A glutamate between an isoleucine and a proline stood out in the binding site of the target, a Dabb family protein. It lay on a strand, next to a helical surface that mixed methionine and leucine with polar side chains. The binder was a helical minibinder of 94 residues. All structures described here were predicted by computer, and all outcomes were calculated from their interfaces rather than measured.

Target sequence: MFIHGFLFRWQPGATEEQIARAQREILAFQGVIPGLREVHVGENLADNKGDYTFAGVMIFESKEIYAGYSAHPAHQALLQWLMPLIEPIEFDLEG

Starting binder sequence: QTLEEQVEHVINMHARLMANELGVRGPERVSAETLLRFMEAFAETQGIDTTKLDKSDPNDVRLFLSKVFIAVQNLSKAEREALGEEFRKVVAAQ

Predicted structure:
């Protein structure tokens, strides 16, 4: 099992509609990305989150399956518009 | 925060993302100028236009480096390993 975690800090120009879109498109990976077991994403509710108001985890069957996600067309399409709007911190776990 | 500091932040942030994607050590002792030159050289191998980049504009740099990151994510395993070795050489030269 491979767990890909992320926290986003949004650029000042990011809108509530763009944030909602990101959540919807990431959730939609569940039916599209091979070997993706679970997706959990949305508002970061931690009191100590600072500016990292958006967070998620994606749980893959294996590290090898996760490696295939990077080039997947759905992930690539998301990054085209999302990447300029965010500053991410990532955490990856096996177990 | 000055425009120069904002540009430097964007470069350093993207360099850390690239290092993580390549599975190599982060570039804590490498200047932003050196890191940007490395990322521009890679961009050229990917057909990404580097000739119109306004290096004084943080938004322009951010858009450019977002394209670079997307290109890294699309590399084959062998291509990632080769780029990671080149990145290690840049870090080690410091």
């Amino acid at each position: 099992m491979f767990i890909h975690g992320f926290l986003f800090r949004w650029q000042p120009g990011a809108t509530e509609e763009q944030i909602a879109r990101a959540q919807r498109e990431i959730l939609a990976f569940q039916g599209v990305i091979p070997g993706l077991r679970e997706v959990h994403v949305g508002e970061n509710l931690a009191d100590n989150k600072g500016d990292y108001t958006f967070a998620g985890v994606m749980i893959f069957e294996s590290k090898e399956i996760y490696a295939g996600y990077s080039a997947h067309p759905a992930h690539q399409a998301l990054l085209q518009w999302l990447m300029p709007l965010i500053e991410p911190i990532e955490f990856d776990l096996e177990g | 925060q000055t425009l120069e500091e904002q540009v430097e932040h964007v470069i350093n942030m993207h360099a850390r993302l690239m290092a993580n994607e390549l599975g190599v050590r982060g570039p804590e002792r490498v200047s932003a100028e050196t890191l940007l030159r490395f990322m521009e050289a890679f961009a050229e191998t990917q057909g990404i236009d580097t000739t119109k980049l306004d290096k004084s504009d943080p938004n322009d740099v951010r858009l450019f480096l977002s394209k670079v990151f997307i290109a890294v994510q699309n590399l084959s395993k062998a291509e990632r390993e080769a780029l990671g070795e080149e990145f290690r050489k840049v870090v080690a030269a410091q």

In the starting model, binder helix 1 ran along the target strand, with His9 and Met13 on target Glu87, Leu17 on Pro88 and Asn20 on Glu90. Binder helix 3 reached Glu87 and the loop residue Gln11 through Arg62, and covered the target's helical surface from His75 to Pro84. Each candidate was made from, and compared with, the best design so far, called the template.

The first candidate carried Q73M in helix 3, where the binder's glutamine hydrogen-bonded to target His75 and rested against Leu79. Predicted affinity was essentially unchanged, and the template was retained. Methionine made no hydrogen bond but lay against target Ser70 as well as Leu79, so added packing may have offset the lost polar contact.

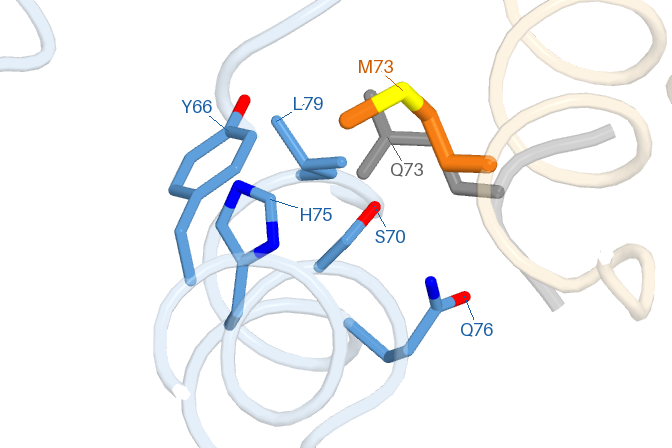
Q73M, with the old side chain in gray, the new one in orange, and target Tyr66, Ser70, His75, Gln76 and Leu79 in blue. Each close-up shows one of several predicted models, with close polar atoms joined by dashes; the text follows the consensus of the predictions, so the two can differ.

R62V replaced the helix 3 arginine that formed a salt bridge with target Glu87 and both touched and hydrogen-bonded to Gln11. This candidate came out far behind in the prediction. It could not be placed reliably on the target, plausibly because a short, uncharged valine can supply neither polar interaction.

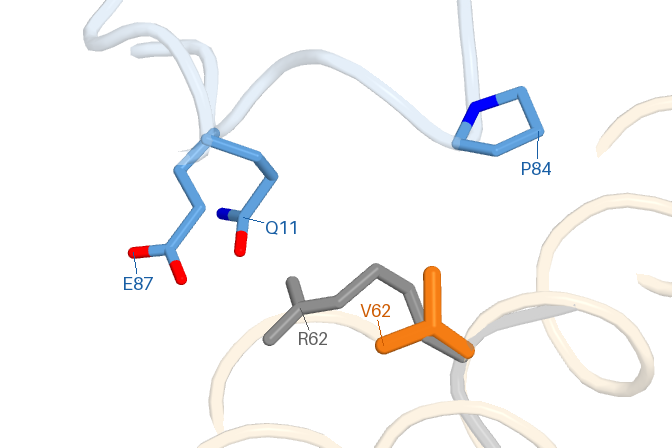
R62V superimposed on the template's pose, near target Gln11, Pro84 and Glu87.

R62E reversed the charge of the same arginine, the partner of target Gln11 and Glu87. The replacement was expected to reduce affinity greatly, and no dependable binding mode emerged. Glutamate would face a like charge on Glu87, although the valine result suggested that losing the arginine was damaging even without repulsion.

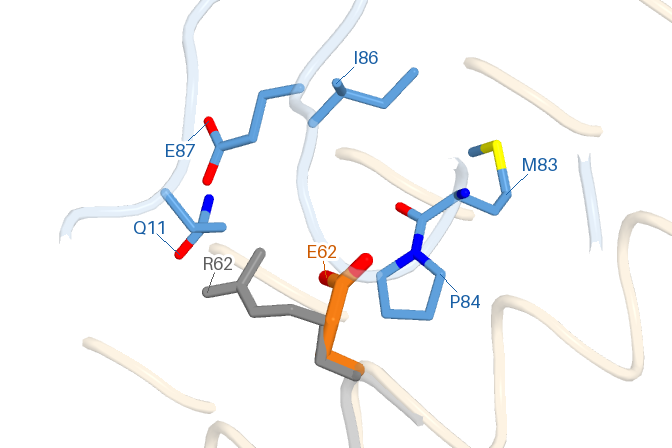
R62E superimposed on the template's pose, near target Gln11, Pro84 and Glu87.

Further along helix 3, I70M altered a residue nestled against target Leu79 and Gln80. The prediction put this candidate far behind, with its position on the target uncertain. Both side chains are hydrophobic, so the longer, more flexible methionine may simply have fitted the space poorly.

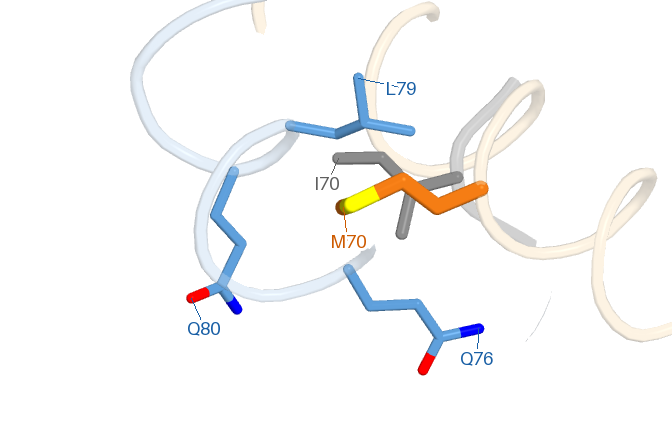
I70M beside target Gln76, Leu79 and Gln80.

In helix 1, M13I changed the methionine lying against target Glu87. A large loss of affinity was predicted, and the complex was too uncertain for contacts to be assigned. Isoleucine branches close to the backbone and perhaps lacked the reach to lie along the glutamate.

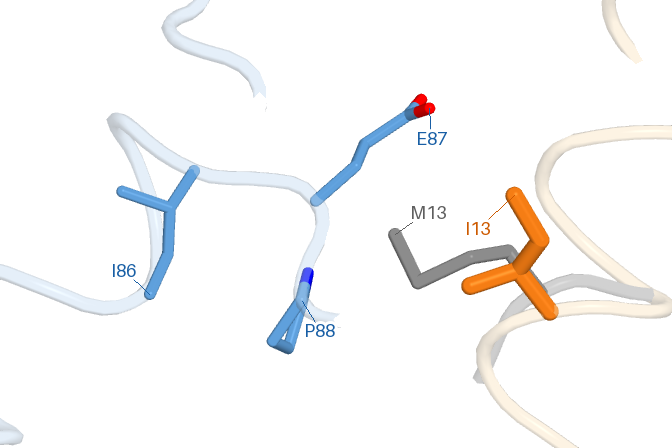
M13I beside target Ile86, Glu87 and Pro88.

F69Y added a hydroxyl to the helix 3 ring that leaned on target Met83. It was expected to enhance affinity greatly, and the candidate became the template. Tyrosine kept the Met83 contact, while binder Gln73 gained a hydrogen bond to target Ser70. The hydroxyl may have suited the polar surroundings near target Glu90 and slightly adjusted how the helix sat, without sacrificing aromatic packing.

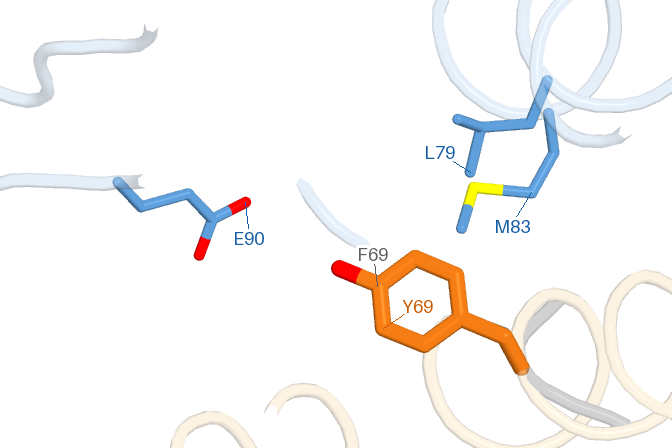
F69Y among target Leu79, Met83 and Glu90.

M13N+M39L+Q73E spanned helices 1 to 3. Binder Met13 touched target Glu87, Met39 had no consistent target partner, and Gln73 hydrogen-bonded to Ser70 while contacting Ser70 and Leu79. The combination fell far behind in the prediction. Asn13 still touched Glu87, and Glu73 kept the Ser70 bond and Leu79 contact, but binder Asn20 lost its bond to target Glu90 and binder Arg62 its salt bridge to Glu87. These indirect losses probably mattered, though they could not be traced to one replacement.

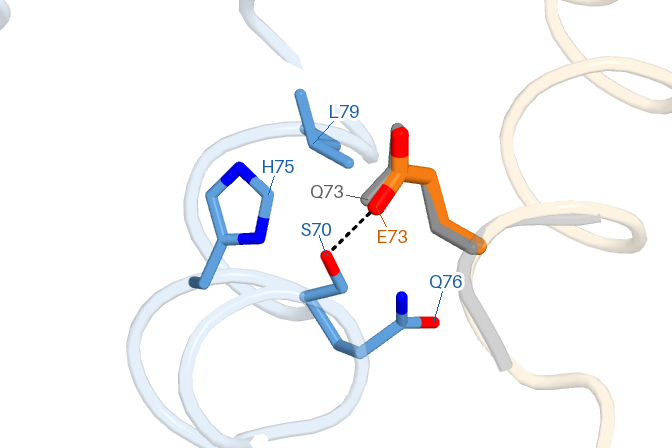
Q73E beside target Ser70, His75, Gln76 and Leu79.

R80K exchanged one basic residue for another in helix 4, where the arginine only grazed target Ser70. The candidate came out level in the prediction and was not adopted. Lysine brushed Ser70 just as lightly, consistent with a peripheral position that accepted either side chain.

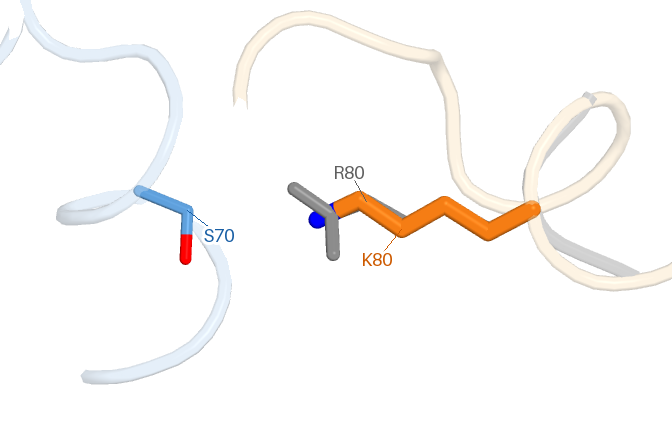
R80K near target Ser70.

Y69M removed the binder's aromatic ring from its seat on target Met83. Modelled affinity dropped sharply, and no trustworthy arrangement of the complex was found. A flexible hydrophobic chain apparently could not stand in for the broad, rigid ring and its hydroxyl.

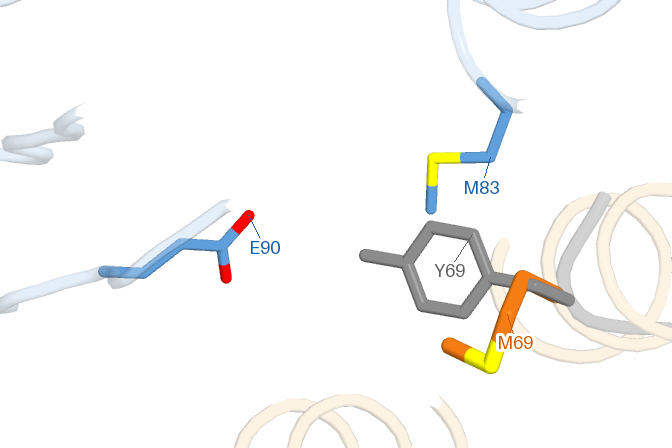
Y69M beside target Met83 and Glu90.

L17I+E21W+R62A changed binder Leu17, which sat on target Pro88, Glu21, which hydrogen-bonded to target Ser70 from helix 1, and Arg62, which engaged Gln11 and Glu87. The set was expected to reduce affinity severely and gave no reliable placement. Removal of the arginine could account for this, given the earlier single replacements, but the helix 1 changes may also have contributed.

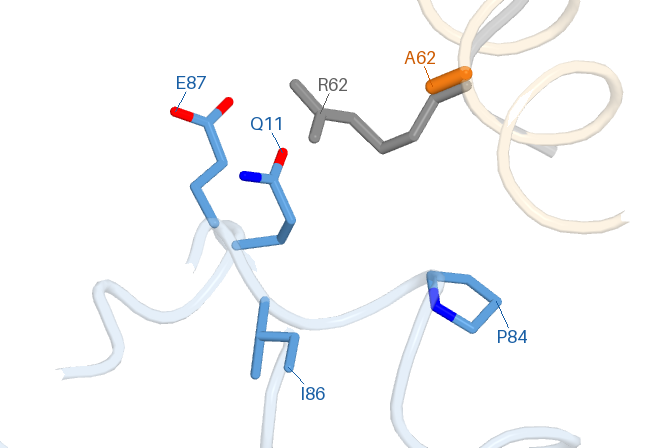
R62A superimposed on the template's pose, near target Gln11, Pro84, Ile86 and Glu87.

K77L replaced a helix 4 lysine that made no lasting contact with the target. This candidate came out ahead in the prediction and became the template, now carrying F69Y+K77L. Leucine had no regular target partner either, so the contacts did not explain the gain. An effect on the binder's own helix packing was one possibility.

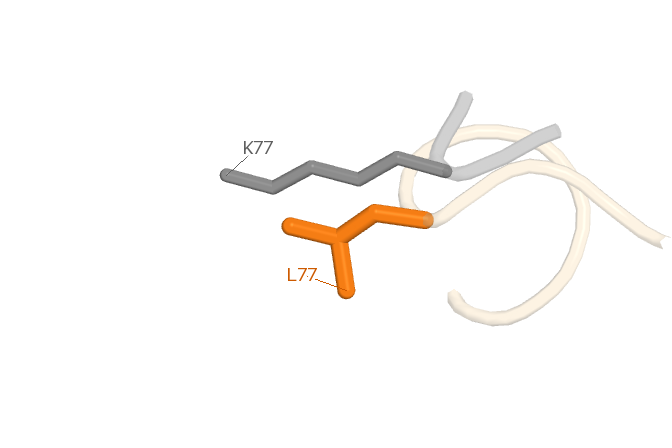
K77L, with no target residue close enough to be drawn.

N74Y placed a large ring in helix 3 where asparagine had rested against target Gln76. Predicted affinity fell steeply, even though tyrosine kept that contact and added a hydrogen bond to Gln76. The contacts alone did not account for the loss; the extra bulk may have hindered the seating of the helix.

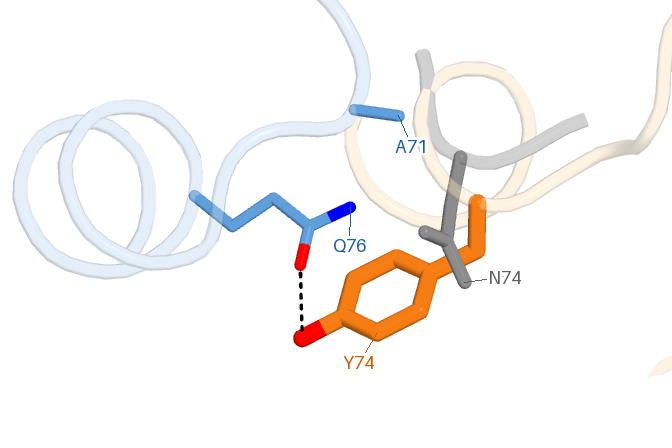
N74Y beside target Ala71 and Gln76.

R62N+Y69I+R80L altered the binder arginine paired with target Gln11 and Glu87, the tyrosine on Met83, and the arginine skimming Ser70. In this template's model, the tyrosine also hydrogen-bonded to target Glu90. The candidate finished far behind in the prediction, without a well-defined binding mode. Arg62 and Tyr69 had each been sensitive to replacement alone, making their joint loss a likely cause.

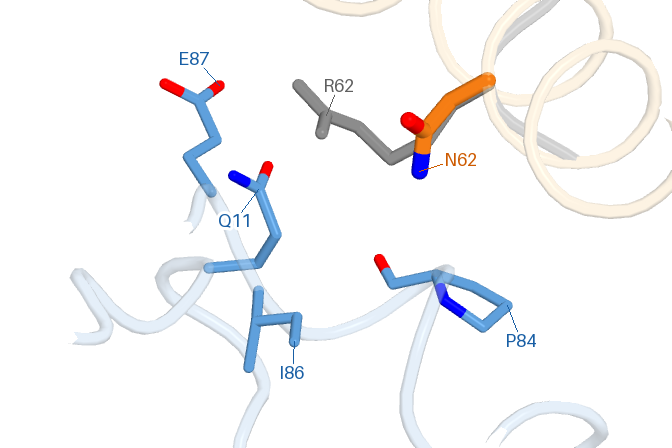
R62N superimposed on the template's pose, near target Gln11, Pro84, Ile86 and Glu87.

I70V trimmed a carbon from the binder isoleucine that contacted target Leu79 and Gln80. It was expected to reduce affinity, and the template stayed as it was. Valine still met Leu79 but no longer Gln80, suggesting that it was too short to cover both in this template.

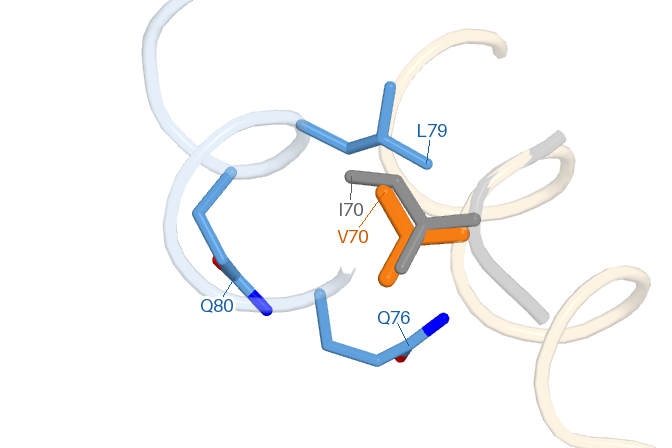
I70V beside target Gln76, Leu79 and Gln80.

N20K+R62F+S66V involved binder Asn20, here only in glancing contact with target Glu90, Arg62, bound to Gln11 and Glu87, and Ser66, tucked against Met83 and Pro84. The prediction placed the candidate far behind and left its contacts unresolved. Phenylalanine could not form the salt bridge, and valine may have crowded the serine's space, but the effects were not separable.

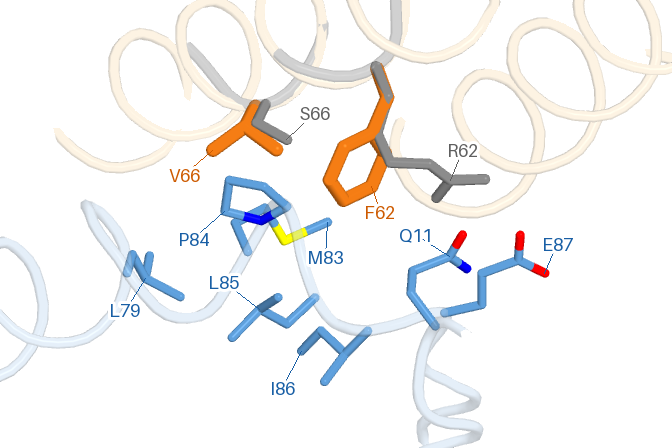
R62F+S66V superimposed on the template's pose, near target residues including Gln11, Met83, Pro84 and Glu87.

I70V+N74G+R80K changed binder Ile70 on target Leu79 and Gln80, Asn74 on Gln76, and Arg80 at the fringe of Ser70. Together the replacements were expected to enhance affinity, and all were carried into the template. Val70 now reached both Leu79 and Gln80 and made a backbone hydrogen bond to Gln76. Gly74 lightly brushed target Ala71 and Gln76, as Lys80 did Ser70. Because I70V alone had come out behind and R80K level, glycine may have let helix 3 settle closer, bringing valine within reach. N74G was not tested alone, however, so the gain belonged to the combination.

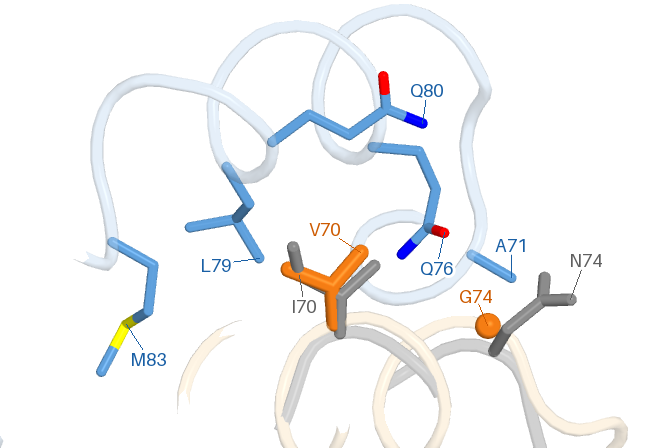
I70V+N74G among target Ala71, Gln76, Leu79, Gln80 and Met83.

K80L removed the charge from the helix 4 residue that just reached target Ser70. The candidate came out behind in the prediction. Leucine made no persistent target contact, and binder Glu21 lost its hydrogen bond to Ser70. A positive side chain, whether lysine or arginine, may have helped to orient that glutamate.

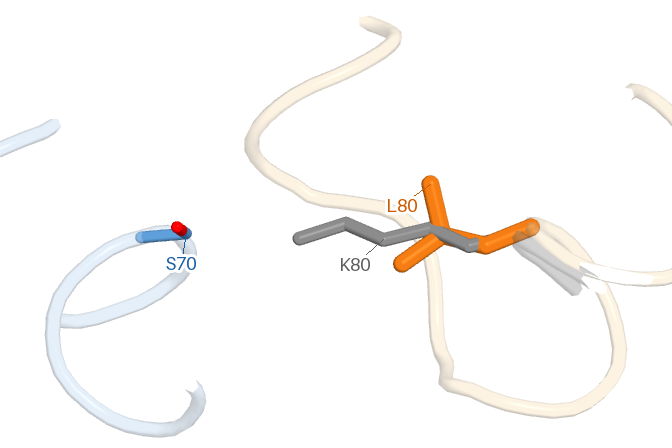
K80L near target Ser70.

A78E introduced a charge at a helix 4 alanine with no stable target contact. Expected affinity was about the same, and the template was kept. Glutamate also found no partner on the target, probably because the position lay outside the interface.

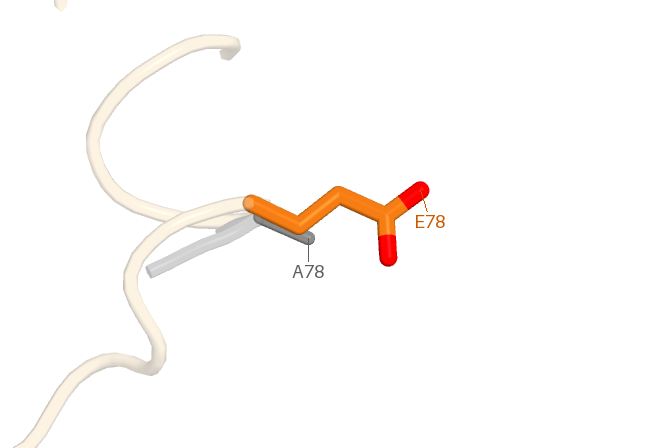
A78E, with no target residue close enough to be drawn.

H14W+S66L+Q73H replaced binder His14, which grazed target Met83 from helix 1, Ser66, set against Met83 and Pro84, and Gln73, which bonded to Ser70 and lay against Ser70 and Leu79. A large reduction in affinity was predicted, with no credible docking arrangement. Tryptophan and leucine may have overfilled the space around Met83, and histidine may have missed the Ser70 bond, but none was examined alone.

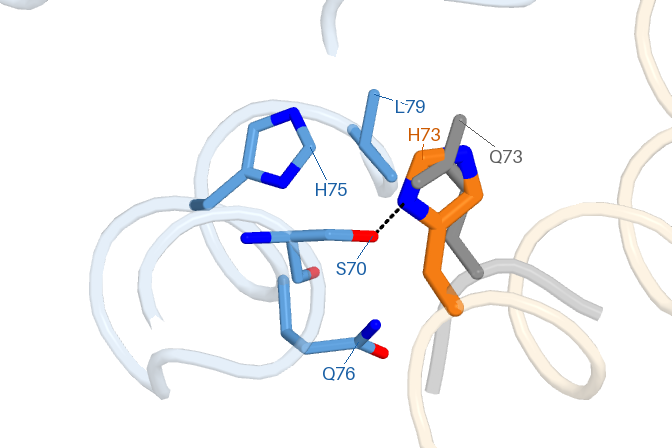
Q73H beside target Ser70, His75, Gln76 and Leu79.

The best design overall carried F69Y+I70V+N74G+K77L+R80K. It came out far ahead of the starting binder in the prediction, and its interface was modelled with confidence.

Final binder sequence: QTLEEQVEHVINMHARLMANELGVRGPERVSAETLLRFMEAFAETQGIDTTKLDKSDPNDVRLFLSKVYVAVQGLSLAEKEALGEEFRKVVAAQ

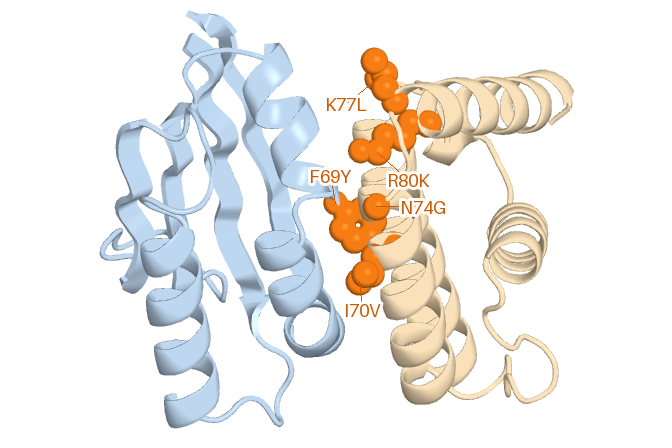
The whole final complex, with the target in pale blue, the binder in pale orange and the side chains that differ from the start as orange spheres.

Taken together, the predictions favored a binder that surrounded target Glu87, with Arg62 supplying a salt bridge and a hydrogen bond to nearby Gln11, Met13 a long packing side chain, and His9 a hydrogen bond. Binder Leu17 on target Pro88, Asn20 on Glu90, Leu63 on Pro84 and the small Ser66 on Met83 and Pro84 extended the interface, although these, like His9, were never varied alone.

On the target's helical surface, the predictions favored an aromatic ring at binder position 69 against Met83, with tyrosine well ahead of phenylalanine. Target Leu79 and Gln80 suited a compact, branched residue at position 70, either isoleucine or, when accompanied by Gly74 and Lys80, valine. Target Ser70 took hydrogen bonds from binder Glu21 and Gln73, though methionine was tolerated at 73 in the starting design. At the binder's periphery, a basic residue at 80 and leucine at 77 were preferred. The changes to avoid, according to the predictions, were removing Arg62 or the ring at 69, placing isoleucine at 13, and introducing a longer side chain at 70 or a bulky one at 74, even one that added a hydrogen bond.